Target, a DUF982 domain-containing protein from Phyllobacterium zundukense: MRNRPFPYVTIMTERVGRMHNVSSVEEAAEWLVMYWPRKHGEKLEAARRACLDCLEGTVTCTAARDAFIDAAKEADIYIRQQKV

Starting antibody Fv, numbered sequentially along each chain: VH: EVQLLESGGGVVQPGGSLRLSCAASGFTFSDKLMNWVRQAPGRGLEWVSAIIEIFRLIYYADSVKGRFTISRDNSKNTLYLQMNSLRAEDTAVYYCAKAEEDVEVDYPGPLIDYWGQGTLVTVSS VL: DIVMTQSPLSLPVTPGEPASISCRSSQSLLNWEGDNLLDWYLQKPGQSPQLLIYLASNRFSGVPDRFSGSGSGTDFTLKISRVEAEDVGVYYCMQRLRLPWTFGQGTRLEIK

Backbone model:
Amino acid sequence: MRNRPFPYVTIMTERVGRMHNVSSVEEAAEWLVMYWPRKHGEKLEAARRACLDCLEGTVTCTAARDAFIDAAKEADIYIRQQKV
Amino acid sequence: EVQLLESGGGVVQPGGSLRLSCAASGFTFSDKLMNWVRQAPGRGLEWVSAIIEIFRLIYYADSVKGRFTISRDNSKNTLYLQMNSLRAEDTAVYYCAKAEEDVEVDYPGPLIDYWGQGTLVTVSS
Amino acid sequence: DIVMTQSPLSLPVTPGEPASISCRSSQSLLNWEGDNLLDWYLQKPGQSPQLLIYLASNRFSGVPDRFSGSGSGTDFTLKISRVEAEDVGVYYCMQRLRLPWTFGQGTRLEIK
């Protein structure tokens, strides 16, 4: 199992009042593909691409994390991120 | 036209192995969540396994985890299921199923929209 | 795992009459946008399953308008307004909110 960790990003889940900390590129990819609330969005497309590129080793985990944060904000499920 | 054609079913003794194939056509294969779903004779449907390889996402039902391996060959548009340590309760028709997860499709989560014809696996002594 | 329970399991119907199939989930199938992640499939005799209804109430392409889905959260209903001979088969509900995706036991619709 390859693991590309990053400082966590907290998002809302489909269960009311529930939150989840996403802390790796693999986990972010899972959410973006399997559990994302909307299938349309410029930031969603960019985040899927960044996660794919990171899994292939052509961008950093930080770049994938930043794209994931933007997608979560676009989908209105972003809550917070781990500081520094 | 979406087509899914399963093959590789047959009769095997308990503890044996089989490899199922699903030839896909009529859609962009590489970025779809592909599934195996089985149906024991006279019984309902049970989801078995799914893969979307470009994101390294692979899933198994607990009943088959450690014994079955899902894979795909995007150059041949073919999905595989390697089944090892087969048991009598694995006897079923095995269906290949396509789930749509494309950004251009406006519904949440992957939706199984097309199924193959199925291939029969019989595990008996 | 989310358990899906259908009723009735066997449904004999006179042609031209309505039919109603119930599906209940052990947990809410709503996501945060209010979509119910529940789909309905029909398996006709000797055939593979085919998609009828997605997201509880949307007919898939080519599905006749005599089929309708309703319900929310944990309770869902598939209705056929006037049953035709070609509607014979086993109807399954399936949840796709969480893996493993799970199916109801199936409802066998038969013409009597």

All structures and binding effects described here are computed, not measured.

## Variant 1: VH G109P

With the starting design as the template, VH G109P lowers predicted affinity. The CDR-H3 glycine only grazes target M34, W36 and K39, and proline keeps just the marginal contact with M34. Packing is also lost between VH L33 and target M34, VL E33 and target P37, and VL L97 and target E14. Proline restricts the backbone far more than glycine does, which may alter how the neighboring loops sit. The mutation is discarded.

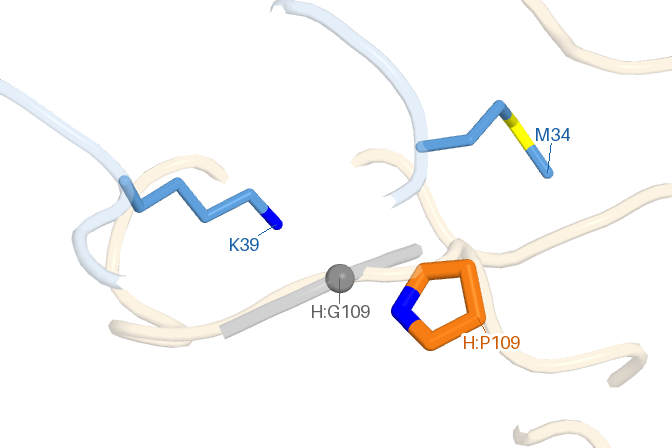
VH G109P beside target M34 and K39, with the old side chain in gray, the new one in orange and target residues in blue. In every panel, a dashed line is a polar contact in that particular model; the text follows the consensus of the predictions, so the two can differ.

## Variant 2: VH F55D + VL Q27Y

Predicted binding is far weaker with VH F55D + VL Q27Y, and the template stands. VH F55, in CDR-H2, normally rests against the target's helical residues V33, R48 and L52, while VL Q27, in CDR-L1, hydrogen-bonds to target R15. The variant cannot be placed reliably, so its contacts are unknown. A short, charged aspartate is a plausible mismatch for a largely nonpolar patch, although either mutation could contribute.

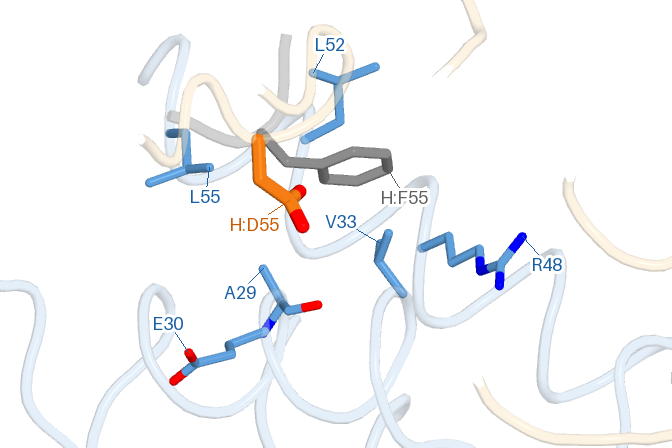
VH F55D laid onto the template's pose, among target A29, E30, V33, R48, L52 and L55.

## Variant 3: VH D102A + VH Y107F

The CDR-H3 pair VH D102A + VH Y107F is predicted to be neutral. Neither aspartate nor alanine at VH 102 makes a persistent target contact, and either ring at VH 107 merely brushes target K39. The deleted carboxylate and hydroxyl appear to do little in this pose. Neither mutation is kept.

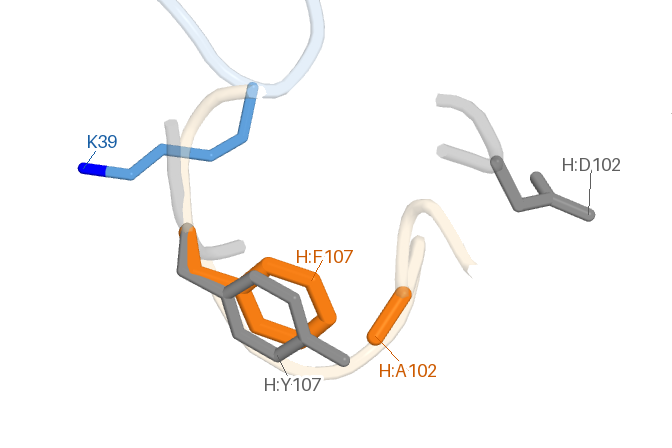
VH D102A + VH Y107F, shown with target K39.

## Variant 4: VH Y59N

The calculation disfavors VH Y59N. This CDR-H2 tyrosine hydrogen-bonds to target E30 and lies against both E30 and M34. No dependable pose emerges for the variant, but asparagine is probably too short to reproduce the bond, and it has no ring to supply the packing. The template keeps its tyrosine.

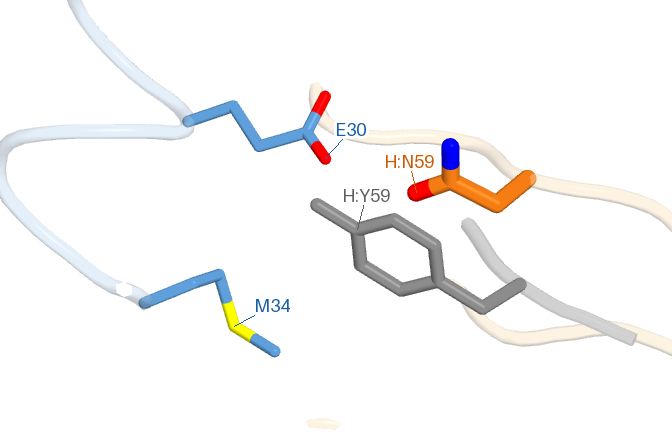
VH Y59N next to target E30 and M34.

## Variant 5: VH I52L + VH F55P

Predicted affinity falls with VH I52L + VH F55P, and both are dropped. In the template's CDR-H2, VH I52 only just reaches target V33, whereas VH F55 covers target V33, R48 and L52. The variant's placement is too uncertain to assign contacts. Proline removes the aromatic ring and may distort the loop, but its effect cannot be separated from that of the leucine.

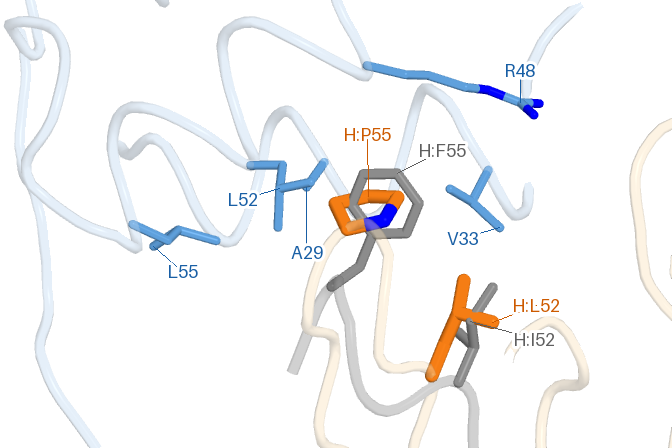
VH I52L + VH F55P with target A29, V33, R48, L52 and L55.

## Variant 6: VL W32I

Predicted affinity rises with VL W32I. The CDR-L1 tryptophan spreads over target M12, T13, E14, W31, P37 and I77. Isoleucine retains the nonpolar partners M12, P37 and I77, and its main chain now hydrogen-bonds to that of target E14. The smaller side chain may let the backbones meet while still covering the hydrophobic surface, suggesting that fit matters more here than breadth of contact. This variant becomes the template.

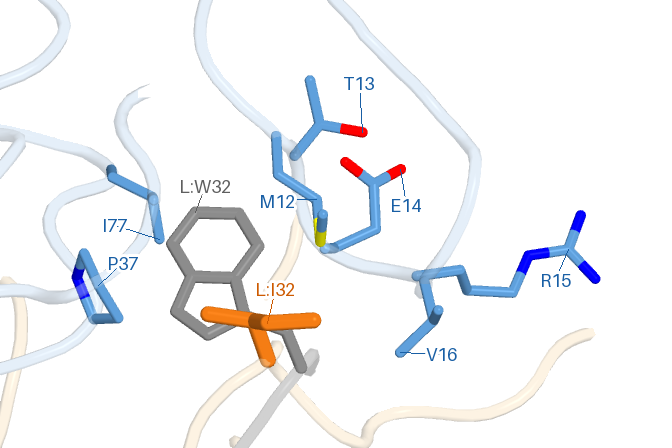
VL W32I amid target M12, T13, E14, P37 and I77.

## Variant 7: VH P108V + VH P110Q

The modelled interface improves with VH P108V + VH P110Q, both in CDR-H3. VH P108 skims target residues W36 to K39, and its replacement has no lasting contact. Glutamine at VH 110 preserves the proline's packing against target M34 and adds a hydrogen bond to the backbone of target V33.

Elsewhere, VH L57 meets target A29, VH Y107 meets target H40, and VL E33 bonds to the backbone of target R38, while VL I32 leaves target P37. The new amide and a less constrained loop could both help, so neither mutation can be credited alone. Both enter the template.

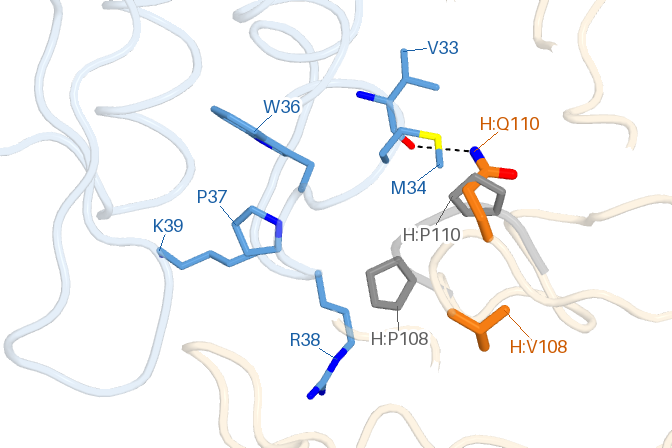
VH P108V + VH P110Q alongside target V33, M34 and W36 to K39.

## Variant 8: VH R56Y + VL L97V

VH R56Y + VL L97V is predicted to be deleterious and is not retained. VH R56, in CDR-H2, sits near the like charge of target R4, but contacts target L55 and hydrogen-bonds to its backbone. Tyrosine lies across target M1, L52, L55 and E56 without that bond, and the bond from VH Y59 to target E30 also disappears, although VL I32 regains target P37. In CDR-L3, VL 97 stays at the fringe of target Y35 with either side chain. The added packing apparently fails to repay the lost hydrogen bonds.

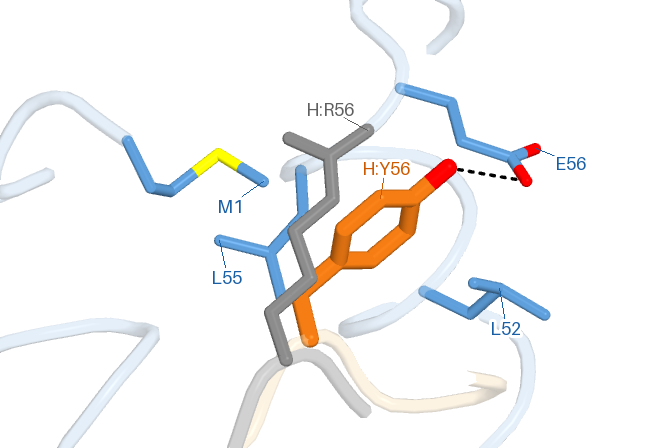
VH R56Y with target M1, L52, L55 and E56.

## Variant 9: VL L99F

VL L99F weakens predicted binding. The CDR-L3 leucine hydrogen-bonds through its backbone to target Y35, whereas phenylalanine instead leans on target M34. In CDR-H2, VH I52, L57 and Y59 lose their packing against target V33, A29 and M34, respectively. The larger ring may push that loop off the helix. Leucine stays in the template.

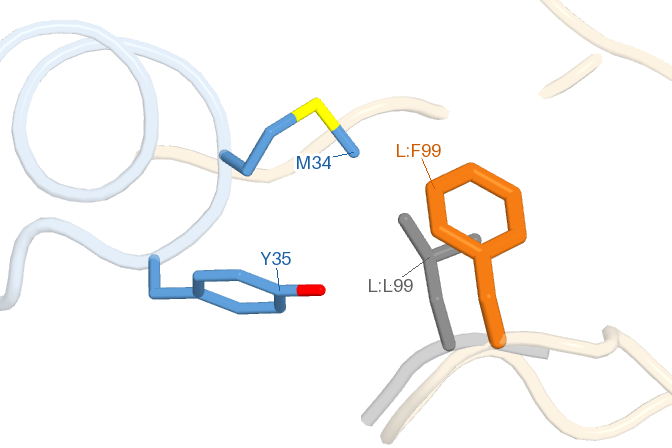
VL L99F beside target M34 and Y35.

## Variant 10: VL E33R

The charge reversal VL E33R is disfavored by the calculation. The CDR-L1 glutamate lies along target P37 and R38 and hydrogen-bonds to the backbone of R38 and K39. Arginine contacts only P37, bonding to its backbone. CDR-H3 gains contacts with target Y35 and W36, but VH L57, Y59 and Y107 lose packing against target A29, M34 and R38, respectively. A long, positive side chain probably suits this basic loop poorly, and the template is unchanged.

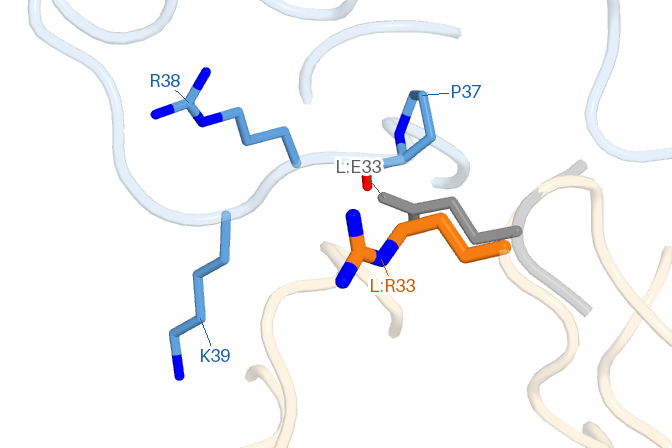
VL E33R at target P37, R38 and K39.

## Variant 11: VL D35N

The modelled interface deteriorates with VL D35N. This CDR-L1 aspartate forms a salt bridge with target R38, while asparagine makes no stable contact. VL E33 takes up a salt bridge to R38 but gives up its bond to that residue's backbone, and VH L57 and Y107 part from target A29 and H40. Because the mutation nearly preserves shape, the missing charge is the likely cause. Aspartate is retained.

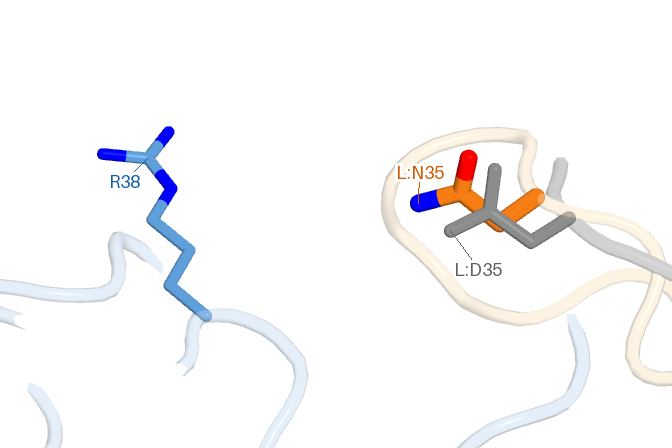
VL D35N and target R38.

## Variant 12: VH V103E + VL I32W

Predicted binding is weaker with VH V103E + VL I32W, so the pair is set aside. In CDR-H3, a valine with no regular target contact becomes a glutamate near the like charge of target E45. The restored tryptophan at VL 32 adds target T13, W31, Y35 and P37 but loses M12, and VH packing against target A29, V33 and R38 is reduced. The result agrees with variant 6, though charge repulsion may share the responsibility.

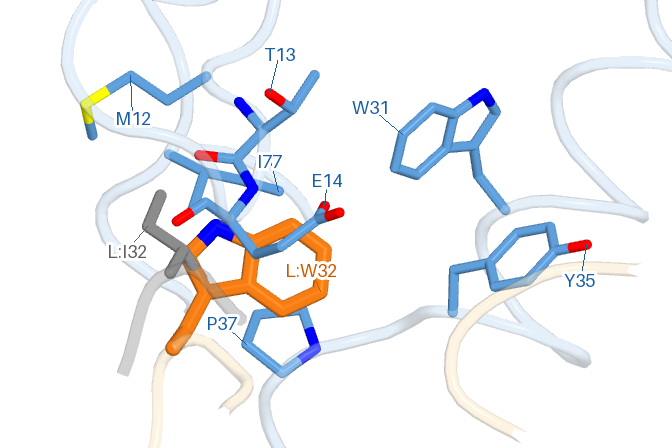
VL I32W among target M12, T13, E14, W31, Y35, P37 and I77.

## Variant 13: VH R56I + VL I32E

With VH R56I + VL I32E, predicted affinity falls sharply. Isoleucine at VH 56 contacts target L52 in place of the arginine's packing and hydrogen bond at target L55. Glutamate at VL 32 gives up the nonpolar target residues M12 and I77 and touches only E14, itself acidic. VH F55 also loses target L52, and VH E101 loses its salt bridge with target R48. New bonds from the CDR-H3 backbone to target K39 evidently do not compensate. Either mutation could be costly, and neither is carried forward.

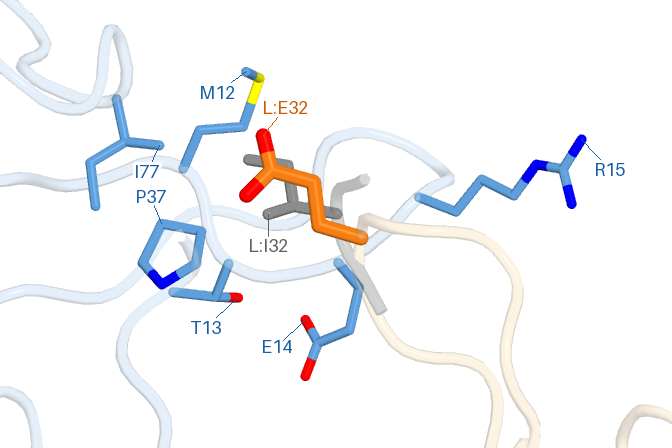
VL I32E with target M12 to R15, P37 and I77.

## Variant 14: VH F55W

VH F55W leaves predicted affinity about the same. Tryptophan keeps the phenylalanine's contacts with target V33, R48 and L52 and extends to A29, while VL I32 regains target P37. Against this, VH I52 and L57 lose target V33 and A29, VL E33 loses its bond to the backbone of target R38, and VL R98 approaches the like charge of target R18. The patch seems to accept either aromatic ring, and the template keeps phenylalanine.

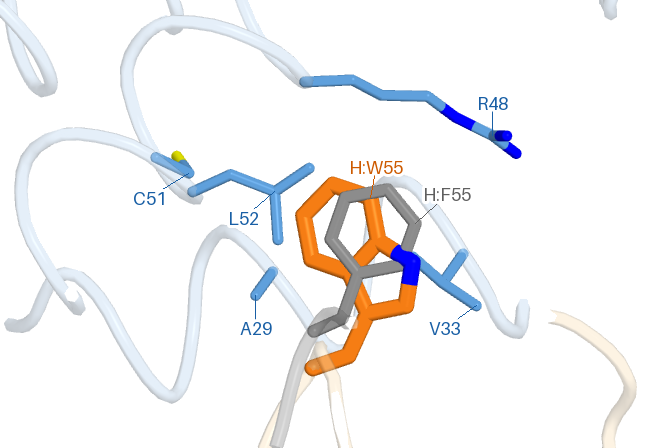
VH F55W against target A29, V33, R48, C51 and L52.

## Variant 15: VL I32T

The calculation is essentially indifferent to VL I32T. Threonine, which is β-branched like isoleucine, maintains contact with target M12, E14 and I77 and adds T13. VL L30 reaches target R15 and VL R98 engages target T13 and W31, while VL E33 loses its bonds to the backbone of target R38 and K39. Set beside the tryptophan and glutamate variants, this suggests that a compact, uncharged residue suits VL 32. Isoleucine remains.

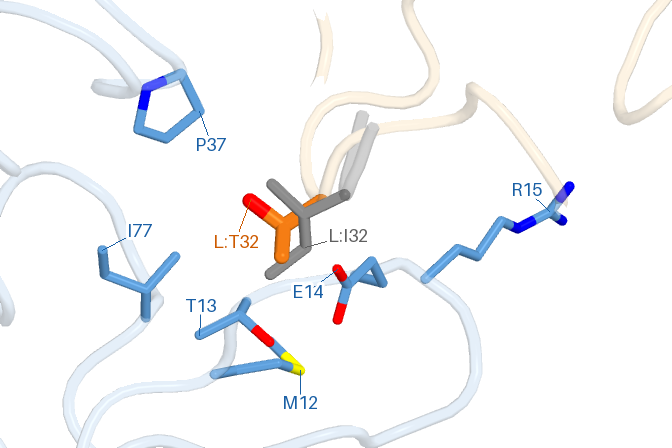
VL I32T near target M12 to R15, P37 and I77.

## Variant 16: VH I52V + VL E33S

VH I52V + VL E33S is predicted to be beneficial. Valine at VH 52 still rests against target V33. Serine at VL 33 gives up the glutamate's packing and its bond to target K39, but keeps a hydrogen bond to the backbone of target R38. Meanwhile, VH Y107 gains a bond to the backbone of target W36, and VL I32 recovers target P37. The shorter side chains may let their neighbors settle more closely, though their separate contributions are unknown. The pair joins the template.

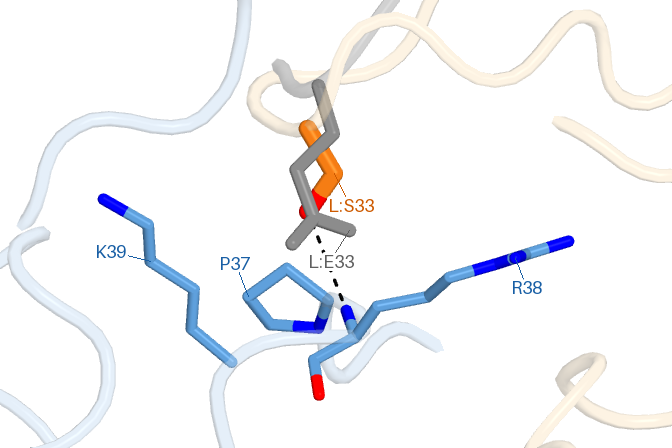
VL E33S beside target P37, R38 and K39.

## Variant 17: VH F55R + VL G34S

The modelled interface deteriorates greatly with VH F55R + VL G34S. Phenylalanine at VH 55 covers target A29, V33, R48 and L52, whereas arginine finds no steady partner. In CDR-L1, VL 34 goes from no consistent contact to a glancing one with target R15. The pose shifts, with VH R56 leaving target L55 for a salt bridge to target E56, and VH L57 moving onto target L52. A positive charge plausibly fits poorly on a nonpolar patch beside target R48, although losing the glycine may also matter. Both mutations are rejected.

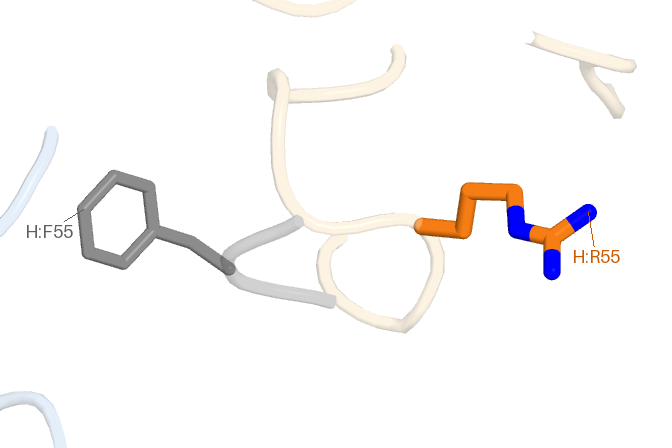
VH F55R, with the template laid onto the new pose and no target residue near enough to be drawn.

## Variant 18: VH Y107N

Predicted binding is little changed by VH Y107N. The tyrosine contacts target W36, R38 and H40, with hydrogen bonds to W36 and R38, yet asparagine only grazes target K39. VH V108 gains packing against K39, while VH V52, VH L57 and VL L99 lose interactions with target V33, A29 and Y35, respectively. The contacts do not explain why these losses cost so little. The mutation is not adopted.

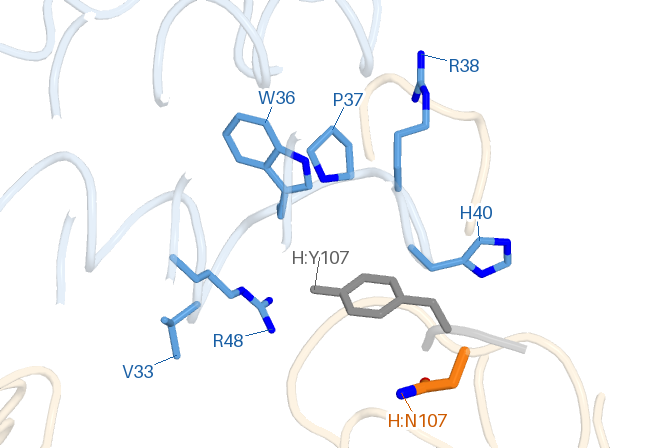
VH Y107N with target V33, W36, P37, R38, H40 and R48.

## The final design and the target's preferences

The best design is variant 16, which carries VH I52V + VH P108V + VH P110Q + VL W32I + VL E33S. Its predicted binding is far stronger than that of the starting Fv, and its interface is modelled with confidence.

Final sequence: VH: EVQLLESGGGVVQPGGSLRLSCAASGFTFSDKLMNWVRQAPGRGLEWVSAIVEIFRLIYYADSVKGRFTISRDNSKNTLYLQMNSLRAEDTAVYYCAKAEEDVEVDYVGQLIDYWGQGTLVTVSS VL: DIVMTQSPLSLPVTPGEPASISCRSSQSLLNISGDNLLDWYLQKPGQSPQLLIYLASNRFSGVPDRFSGSGSGTDFTLKISRVEAEDVGVYYCMQRLRLPWTFGQGTRLEIK

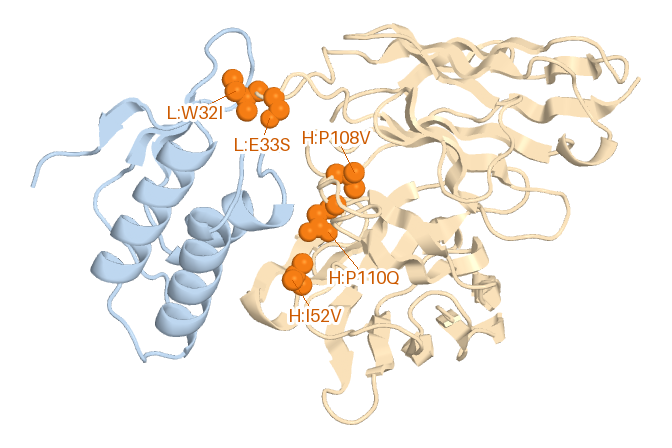
The whole final complex, with the target in pale blue, the binder in pale orange and side chains that differ from the start as orange spheres.

On the target's helices, the predictions favor a largely hydrophobic CDR-H2. VH 55 calls for an aromatic ring, phenylalanine or tryptophan, over target A29, V33, R48 and L52. Variants with aspartate, proline or arginine there are all disfavored, though each carries a second mutation. VH V52, I54 and L57 provide the surrounding nonpolar surface, and tyrosine is preferred to asparagine at VH 59, where it engages target E30 and M34. At the edges, VH R56 bonds to the backbone of target L55 and VH E101 pairs with target R48, although neither is tested alone.

Around target M34, the favored arrangement combines packing from VH L33, VL L99 and VL W101 with a glutamine at VH 110 that bonds to the backbone of target V33. Along the adjoining basic loop, the calculation prefers a negative charge at VL 35 for target R38, and a small serine at VL 33 suffices to bond to that residue's backbone. At VL 32 it favors a compact, uncharged side chain, isoleucine or threonine, against target M12 and I77.

The predictions argue against bulky rings at VL 32 and VL 99, arginine at VL 33, loss of the charge at VL 35, proline at VH 109 and probably an acid at VL 32. VH 107, by contrast, tolerates asparagine despite the tyrosine's extensive contacts, so a residue's importance is better judged by substitution than by how much of the target it touches.